User: What is the starting design, and how does it sit on its target?

Expert: It is a 71-residue helical minibinder against a periplasmic heavy metal sensor from an unclassified Flavobacterium, possibly one domain of that protein. All structures and outcomes here are computed, with each effect based on how a structure prediction model rates the interface.

Target: MLFHLSNGPKDFRGPRKEPKEIIIEKLHFDSKQIAQYEALIATHRNTINTLDSTIKKLKRELYATLIENETPTNKTDSLFQAITEKQMAIEKVHFNHFLDIKKICKEEQLADYENLTAELAKIFSNKPPKK

Starting binder: NGGFTEEELREIFDEAQRLHDEAVENGDDELFEEMMDLVRRAARQASPYQFWLLIMLGIAFAADYRERRRQ

Predicted starting complex, target first:
């Protein structure tokens, strides 16, 4: 019988780590930095979820106009603009989250931060879906 | 409803971890790319916050794989 008993085998579904735990480990955050990072995560999660809910609401309003006899162009143009602004806000919040993580880092941790973020452009390389 | 349930997301994280551990253990670049492809495919179906979580997982594993290959 093999045990890997730190945090894993009691789960019965095998070991798992949340992305934040891996980031903390890779950046070697101390307890103060962990608290700062967890606060950033909570703010990021809440902001993204609010923006996502708003976009869904705006899309429902947009597509509800299709039952009208004539397209209410002023209303639909306003909805297109609002949806676009919220999508851009999501992108900015994600990007700023990485900047905020950098601000937590001490100078001796910046090499580890740079190793992590060097992978960002690579992960967005586009591959076709598997057949 | 878009995105994953909490359990589905956990299963994706667990599978990505398993592939990463095996790729590192064997120095297997093909398994590493399989792990990255899993993350990319999941990210395309994810809600906006789940997308960010998957991107963070992928860059963390990629950085770890490259570091261990240099040892």

The binder's third helix makes most of the contacts. Its Pro48, Tyr49 and Trp52 lie by target His44, Ile48, Ile90 and His97, while its Ile55, Met56 and Ile59 cover a hydrophobic patch including target Phe98 and Ile123. Binder Asp64 and Glu67 form salt bridges with target Lys26, and binder Arg66 with target Glu119. From the second helix, Arg40 hydrogen-bonds to the backbone of target Ile123.

User: What happens with Arg44→Tyr, Tyr49→His, Ala63→Arg and Glu67→Ile in the binder?

Expert: This mutant ranks far worse than the start, and the model cannot place it reliably. Tyr49 originally rests against target His44, Arg45 and Ile48, and Ala63 against target Leu116, while Arg44 has no lasting partner. Losing Glu67's salt bridge and adding an arginine near target Lys26 could both hurt, but the effects cannot be separated.

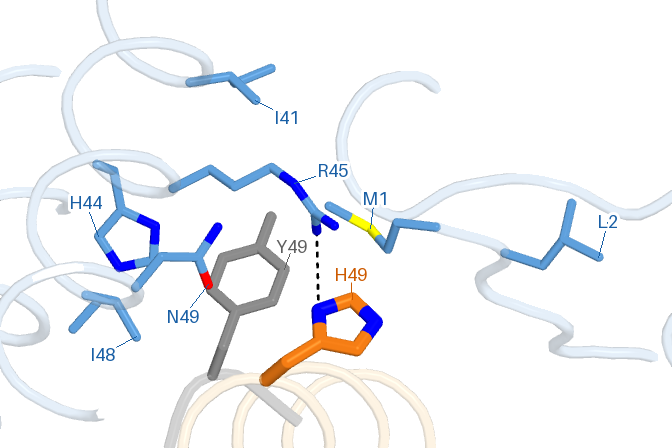
Tyr49→His near target His44, Arg45 and Ile48, with the old side chain gray, the new one orange and target residues blue. In every panel, a dashed line is a polar contact in that particular model; a bond that most other predictions lack is treated as absent in the text.

User: And Arg40→Val with Pro48→Ala?

Expert: Predicted binding is weaker. Valine gives up Arg40's backbone hydrogen bond and only grazes target Ile123. Alanine, at the start of the third helix, keeps proline's contact with target Asp52 but misses target Ile90. Either shortened side chain could be responsible.

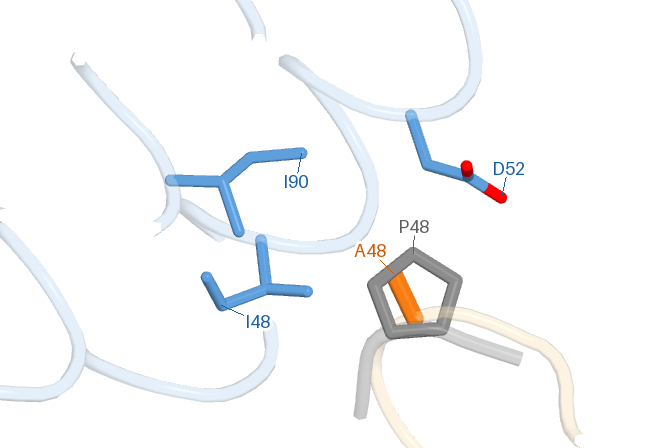
Pro48→Ala with target Ile48, Asp52 and Ile90.

User: What about Pro48→Val and Ile59→Leu?

Expert: The pair ranks far worse, with no dependable docked position. Ile59 normally nestles among target Phe98, Leu116, Glu119, Leu120 and Ile123. Leucine is similarly hydrophobic but branches differently, so shape may matter there. Replacing proline's ring beside target Ile90 is another possible cause.

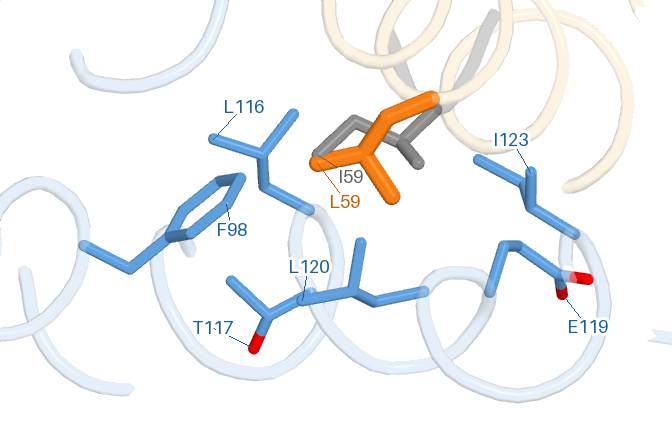
Ile59→Leu among target Phe98, Leu116, Leu120 and Ile123.

User: How do Glu7→Lys and Ala62→Glu fare?

Expert: They rank worse. Position 7, in the first helix, stays clear of the target. Ala62 sits against target Glu119, and glutamate keeps that contact while bringing two negative charges together, so repulsion is a plausible explanation.

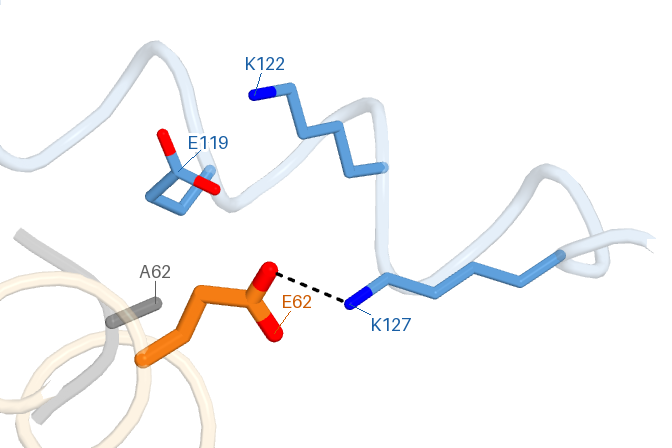
Ala62→Glu beside target Glu119 and Lys122.

User: Take Arg40→Ser, Arg41→Met, Pro48→Glu and Ala63→Val.

Expert: Predicted binding is much weaker, and the binder's placement becomes uncertain. Serine is probably too short for Arg40's hydrogen bond, and Glu48 would put an acid beside target Asp52. Arg41 has no regular contact to lose, and valine's effect near target Leu116 cannot be read from this combination.

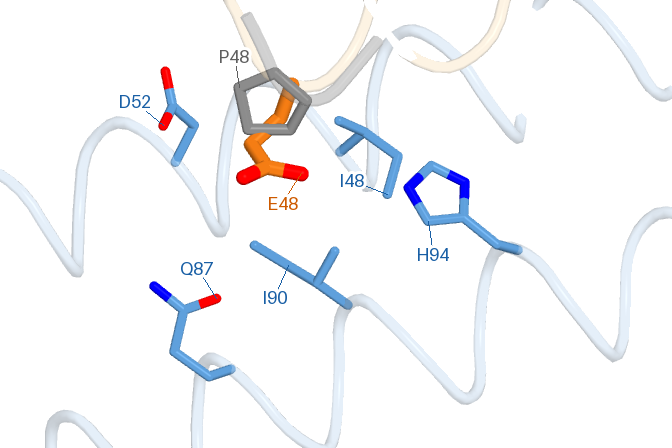
Pro48→Glu near target Asp52 and Ile90.

User: What do Asp37→Glu and Leu53→Phe do?

Expert: The mutant ranks worse. Neither acid at position 37, in the second helix, engages the target, and phenylalanine meets target Pro19 just as leucine does. The contacts do not explain the decline.

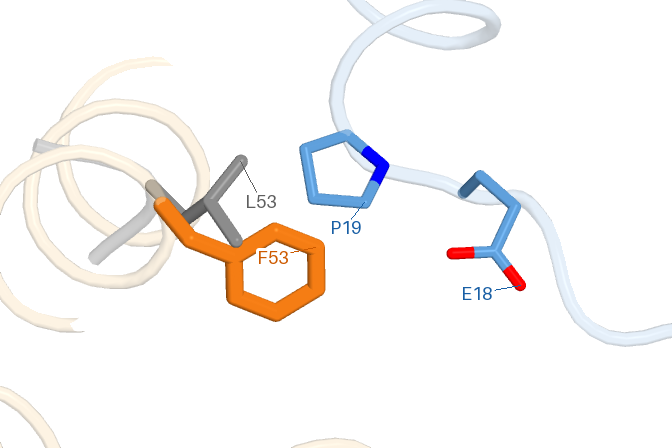
Leu53→Phe by target Glu18 and Pro19.

User: And Ala60→Arg with Asp64→Glu?

Expert: Predicted binding weakens. Arginine keeps alanine's contact with target Ile22 and reaches target Lys17, but Glu64 loses the salt bridge to target Lys26. Binder Met56 gains target Pro19, while binder Arg10, Phe13 and Phe61 move off target Arg16, Pro19 and Ile22, respectively. The longer side chains may be shifting this edge of the interface.

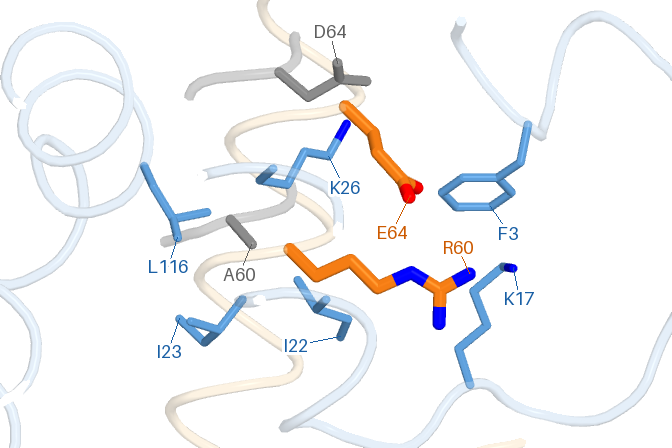
Ala60→Arg and Asp64→Glu with target Lys17, Ile22 and Lys26.

User: What comes of Glu34→Pro and Gly58→Asp?

Expert: It ranks worse, and no convincing bound arrangement emerges. Glu34 makes no stable target contact, but proline could disrupt the second helix. Gly58 brushes target Ile123, where aspartate would add bulk and charge beside a hydrophobic residue.

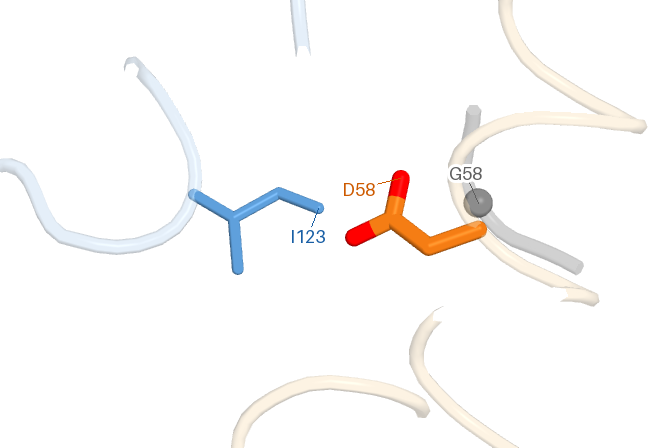
Gly58→Asp next to target Ile123.

User: How about Glu33→Asp, Val39→Tyr, Tyr49→Met and Ala60→Val?

Expert: Together they rank worse. Met49 still meets target His44, Arg45 and Ile48, and Val60 still meets target Ile22. Positions 33 and 39 lose faint contacts with target Lys127 and Ile123, and binder Arg10 and Phe13 again leave target Arg16 and Pro19. That first-helix change accompanies both larger residues at 60, hinting at limited room.

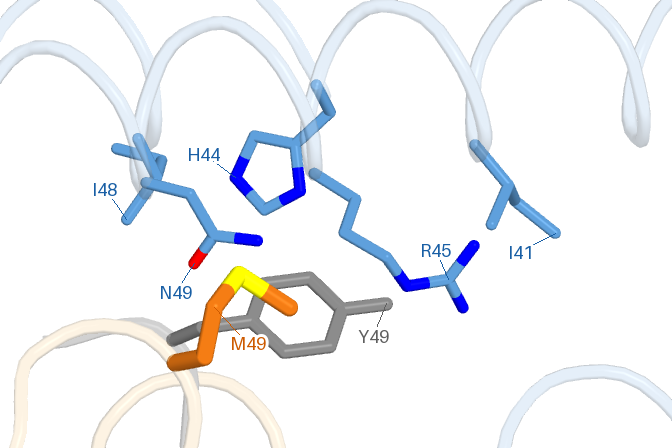
Tyr49→Met against target His44, Arg45 and Ile48.

User: What about Glu7→Leu, Asp14→Arg, Arg40→Asn and Ala60→Ser?

Expert: Predicted binding is weaker. Position 7 remains uninvolved, and Arg14 loses aspartate's light contact with target Pro15 and Arg16, perhaps through repulsion. Asn40 lacks the backbone hydrogen bond to target Ile123. Ser60 stays against target Ile22, though its hydroxyl may suit that nonpolar neighbor poorly.

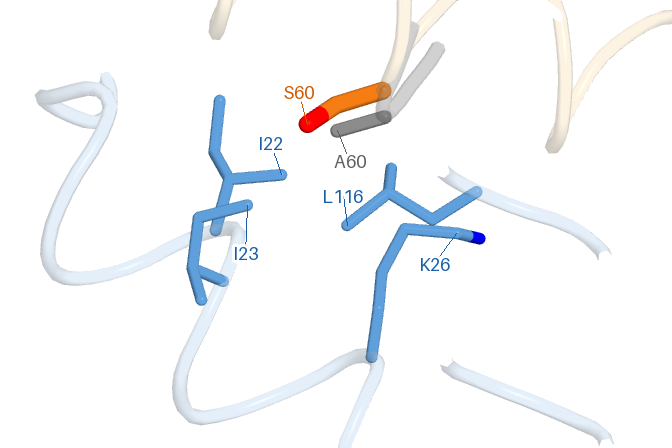
Ala60→Ser near target Ile22 and Ile23.

User: And Glu34→Trp, Arg44→Tyr, Tyr49→Gln and Arg66→Asp?

Expert: This one ranks far worse and cannot be docked with confidence. Positions 34 and 44 start outside the interface. Gln49 removes the ring lying against target His44 and Arg45, and Asp66 would replace a salt bridge to target Glu119 with like charges. Both are reasonable suspects.

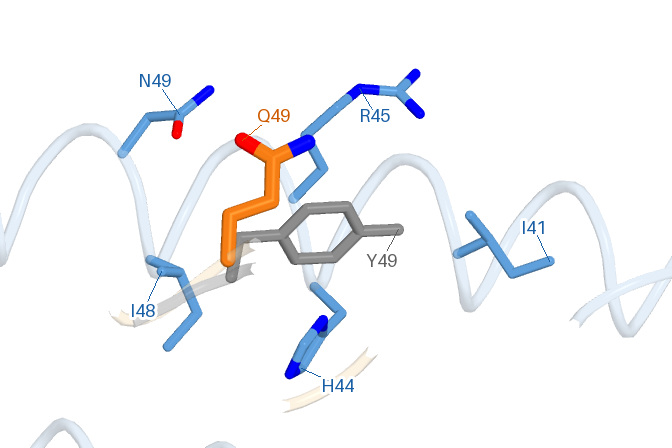
Tyr49→Gln near target His44, Arg45 and Ile48.

User: What happens with Glu34→Lys, Tyr49→Lys, Phe51→Glu and Leu53→Ile?

Expert: Weaker binding is predicted. Lys49 leaves target His44 and Arg45 and merely skims target Ile48 and Asn49, while Glu51 loses phenylalanine's contact with target Phe124. Ile53 keeps target Pro19, and position 34 stays uninvolved. Trading aromatic surface for charge is the likeliest cost.

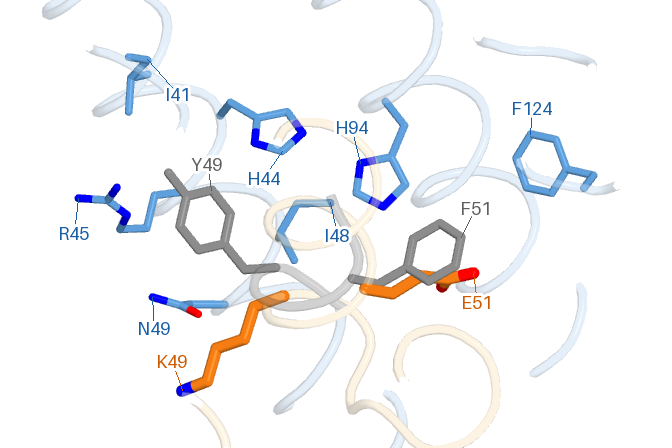
Tyr49→Lys and Phe51→Glu with target His44, Ile48 and Phe124.

User: How do Asp21→Glu and Tyr49→Trp compare?

Expert: The mutant ranks better than the start and becomes the best design so far, so both mutations carry forward. Tryptophan retains target His44, Arg45 and Ile48 and extends to target Ile41. Position 21, in the first helix, has no lasting contact either way. The broader ring is the likelier contributor, though it is not tested alone.

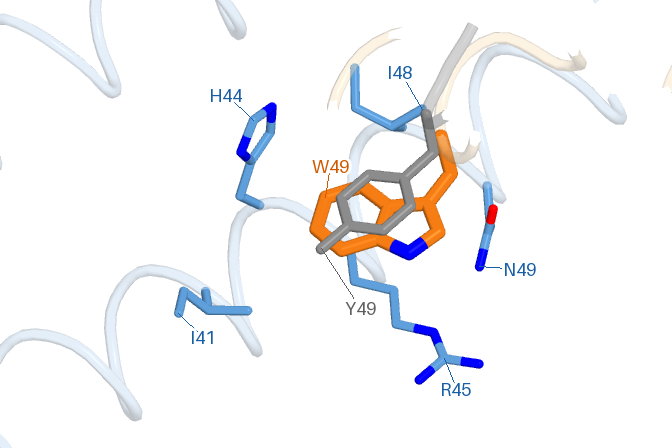
Tyr49→Trp with target Ile41, His44, Arg45 and Ile48.

User: On that design, what do Gly2→Asn and Glu11→Ala do?

Expert: The ranking is essentially unchanged, and neither is kept. Position 2 lies in the opening loop and position 11 in the first helix, and neither engages the target before or after.

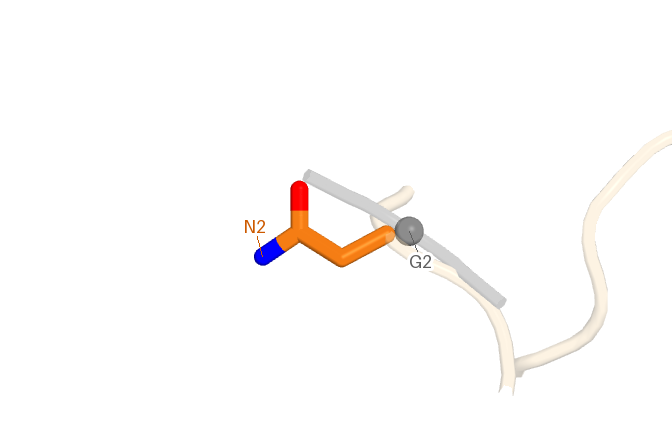
Gly2→Asn, with no target residue close enough to draw.

User: And Glu33→Asp with Leu57→Met?

Expert: Predicted binding is about the same, so the best design so far stands. Either acid at 33 lightly touches target Lys127. Met57 loses leucine's contact with target Pro19, suggesting that this contact matters little here.

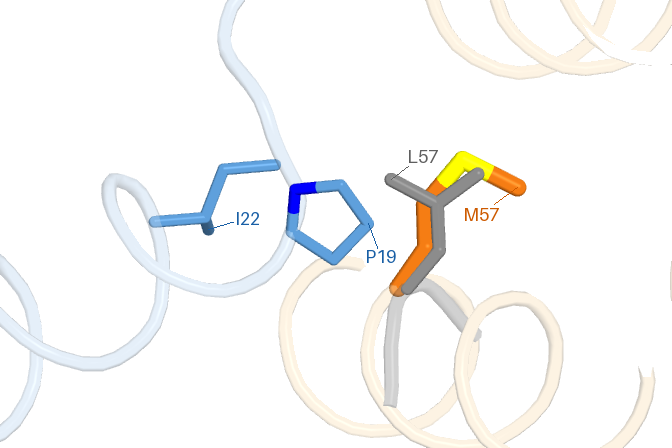
Leu57→Met near target Pro19 and Ile22.

User: What about Ile59→Arg, Ala62→Lys, Ala63→Thr and Arg70→Ala?

Expert: The mutant ranks far worse, with no trustworthy placement. Arg59 would push a charge into the hydrophobic site at target Phe98 and Leu120, which seems the most serious problem. The alanines at 62 and 63 normally touch target Glu119 and Leu116, so their replacements may also contribute. Arg70 has no regular partner.

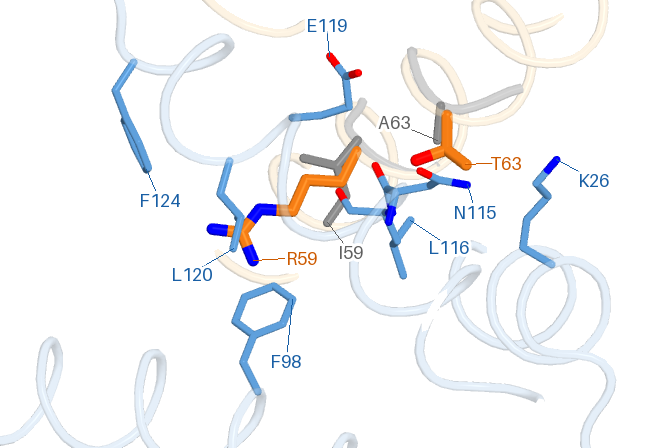
Ile59→Arg and Ala63→Thr, laid onto the earlier design's pose, with target Phe98, Leu116 and Leu120.

User: How do Trp52→Tyr and Ala63→Val fare?

Expert: Predicted binding is stronger, and this becomes the best design so far. Tyr52 gives up target His94 but stays against target His44 and His97, adding a hydrogen bond to the latter. Val63 reaches beyond target Leu116 to Lys26, Asn115 and Glu119. Either could drive the gain, and valine's earlier poor showing may reflect its companion mutations.

Elsewhere, binder Gln17, Ile59 and Asp64 settle against target Arg16, Ile23 and Lys26, respectively, while binder Trp49, Leu53 and Ile55 lose target Ile41, Pro19 and Phe124.

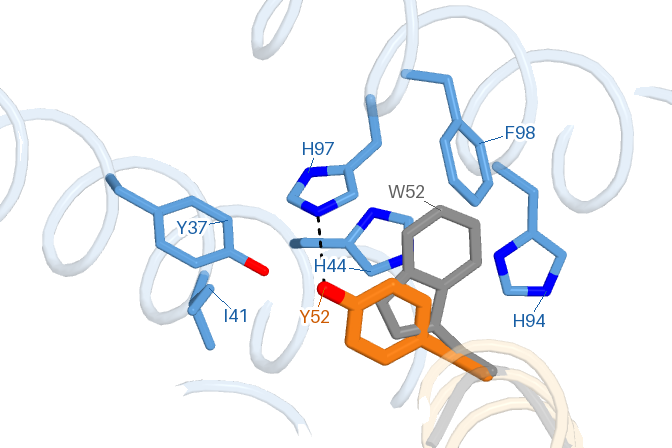
Trp52→Tyr among target His44, His94 and His97.

User: From there, what about Phe13→Tyr and Arg40→Leu?

Expert: They rank worse. Tyr13 trades target Pro19 for target Phe3 and Arg16, plus a hydrogen bond to the backbone of target Lys17. Leu40 still touches target Ile123 but cannot make arginine's hydrogen bonds to the backbone of target Lys122 and Ile123. Binder Arg10 also approaches the like-charged target Arg16, and binder Ile59 loses target Ile23. The missing arginine bonds are a likely cost, even with repulsion from target Lys127 relieved.

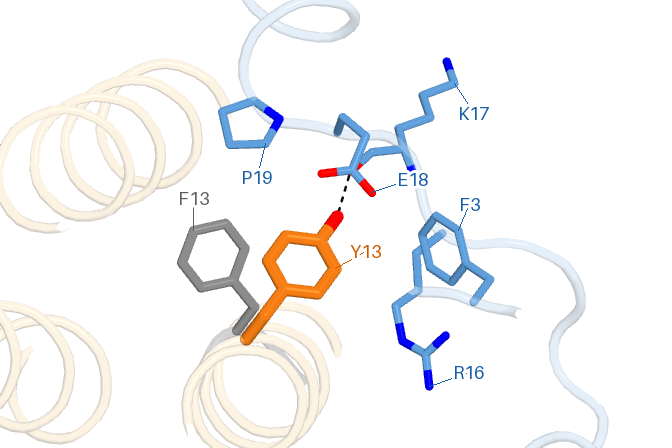
Phe13→Tyr with target Phe3, Arg16, Lys17 and Pro19.

User: And Ala16→Ile, Leu31→Ile, Ser47→Thr and Phe61→Leu?

Expert: This mutant ranks better than the best design so far, and all four mutations are kept. Positions 16 and 31, in the first two helices, remain off the target. Thr47, in a loop, grazes target Asp52 as serine does. Leu61 touches target Ile22 more lightly than phenylalanine, while binder Ile59 gains contact with target Phe98. Altered packing within the binder might help, but the contacts offer no clear explanation.

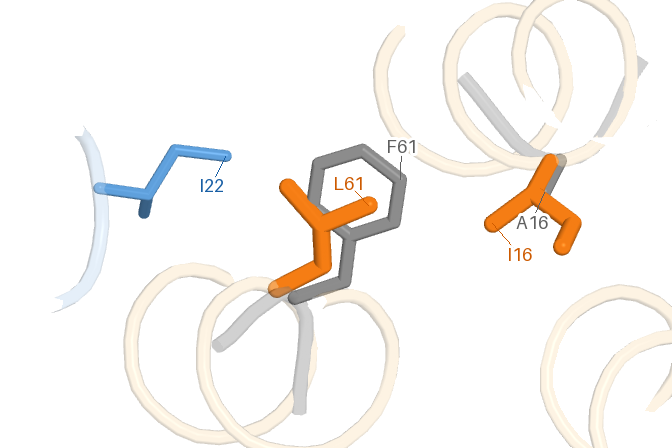
Phe61→Leu and Ala16→Ile, with target Ile22.

User: Which design comes out best overall?

Expert: That last mutant, which ranks far better than the start and has a confidently predicted interface. It carries Ala16→Ile, Asp21→Glu, Leu31→Ile, Ser47→Thr, Tyr49→Trp, Trp52→Tyr, Phe61→Leu and Ala63→Val.

Final binder: NGGFTEEELREIFDEIQRLHEEAVENGDDEIFEEMMDLVRRAARQATPWQFYLLIMLGIALAVDYRERRRQ

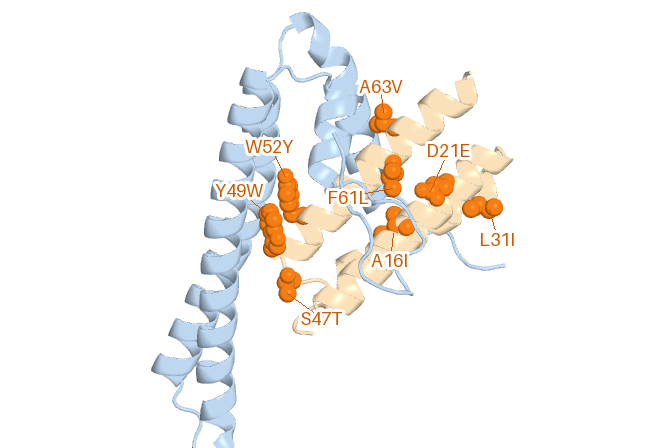
The final complex, with the target pale blue, the binder pale orange and side chains that differ from the start as orange spheres.

User: So what does this target want from a binder?

Expert: The predictions favor a helix with a closely fitted hydrophobic face, though every mutant combines changes, so single-position preferences are inferences. At one end, that means binder Pro48 by target Ile90, a broad aromatic such as Trp49 against target His44 and Arg45, and Tyr52 hydrogen-bonding to target His97. In the middle, binder Phe51, Ile55, Met56 and Ile59 cover target Phe124, Ile123, Phe98 and Leu120. Further along, alanine appears to suit binder positions 60 and 62, while 63 has room for valine against target Leu116.

Around that face, the predictions favor binder Arg40 bonding to the target backbone at Lys122 and Ile123, binder Asp64 and Glu67 pairing with target Lys26, and binder Arg66 pairing with target Glu119. They argue against replacing binder Arg40, Pro48 or Ile59, putting charges on the hydrophobic face, inserting proline within a helix, and placing acids opposite target Asp52 or Glu119.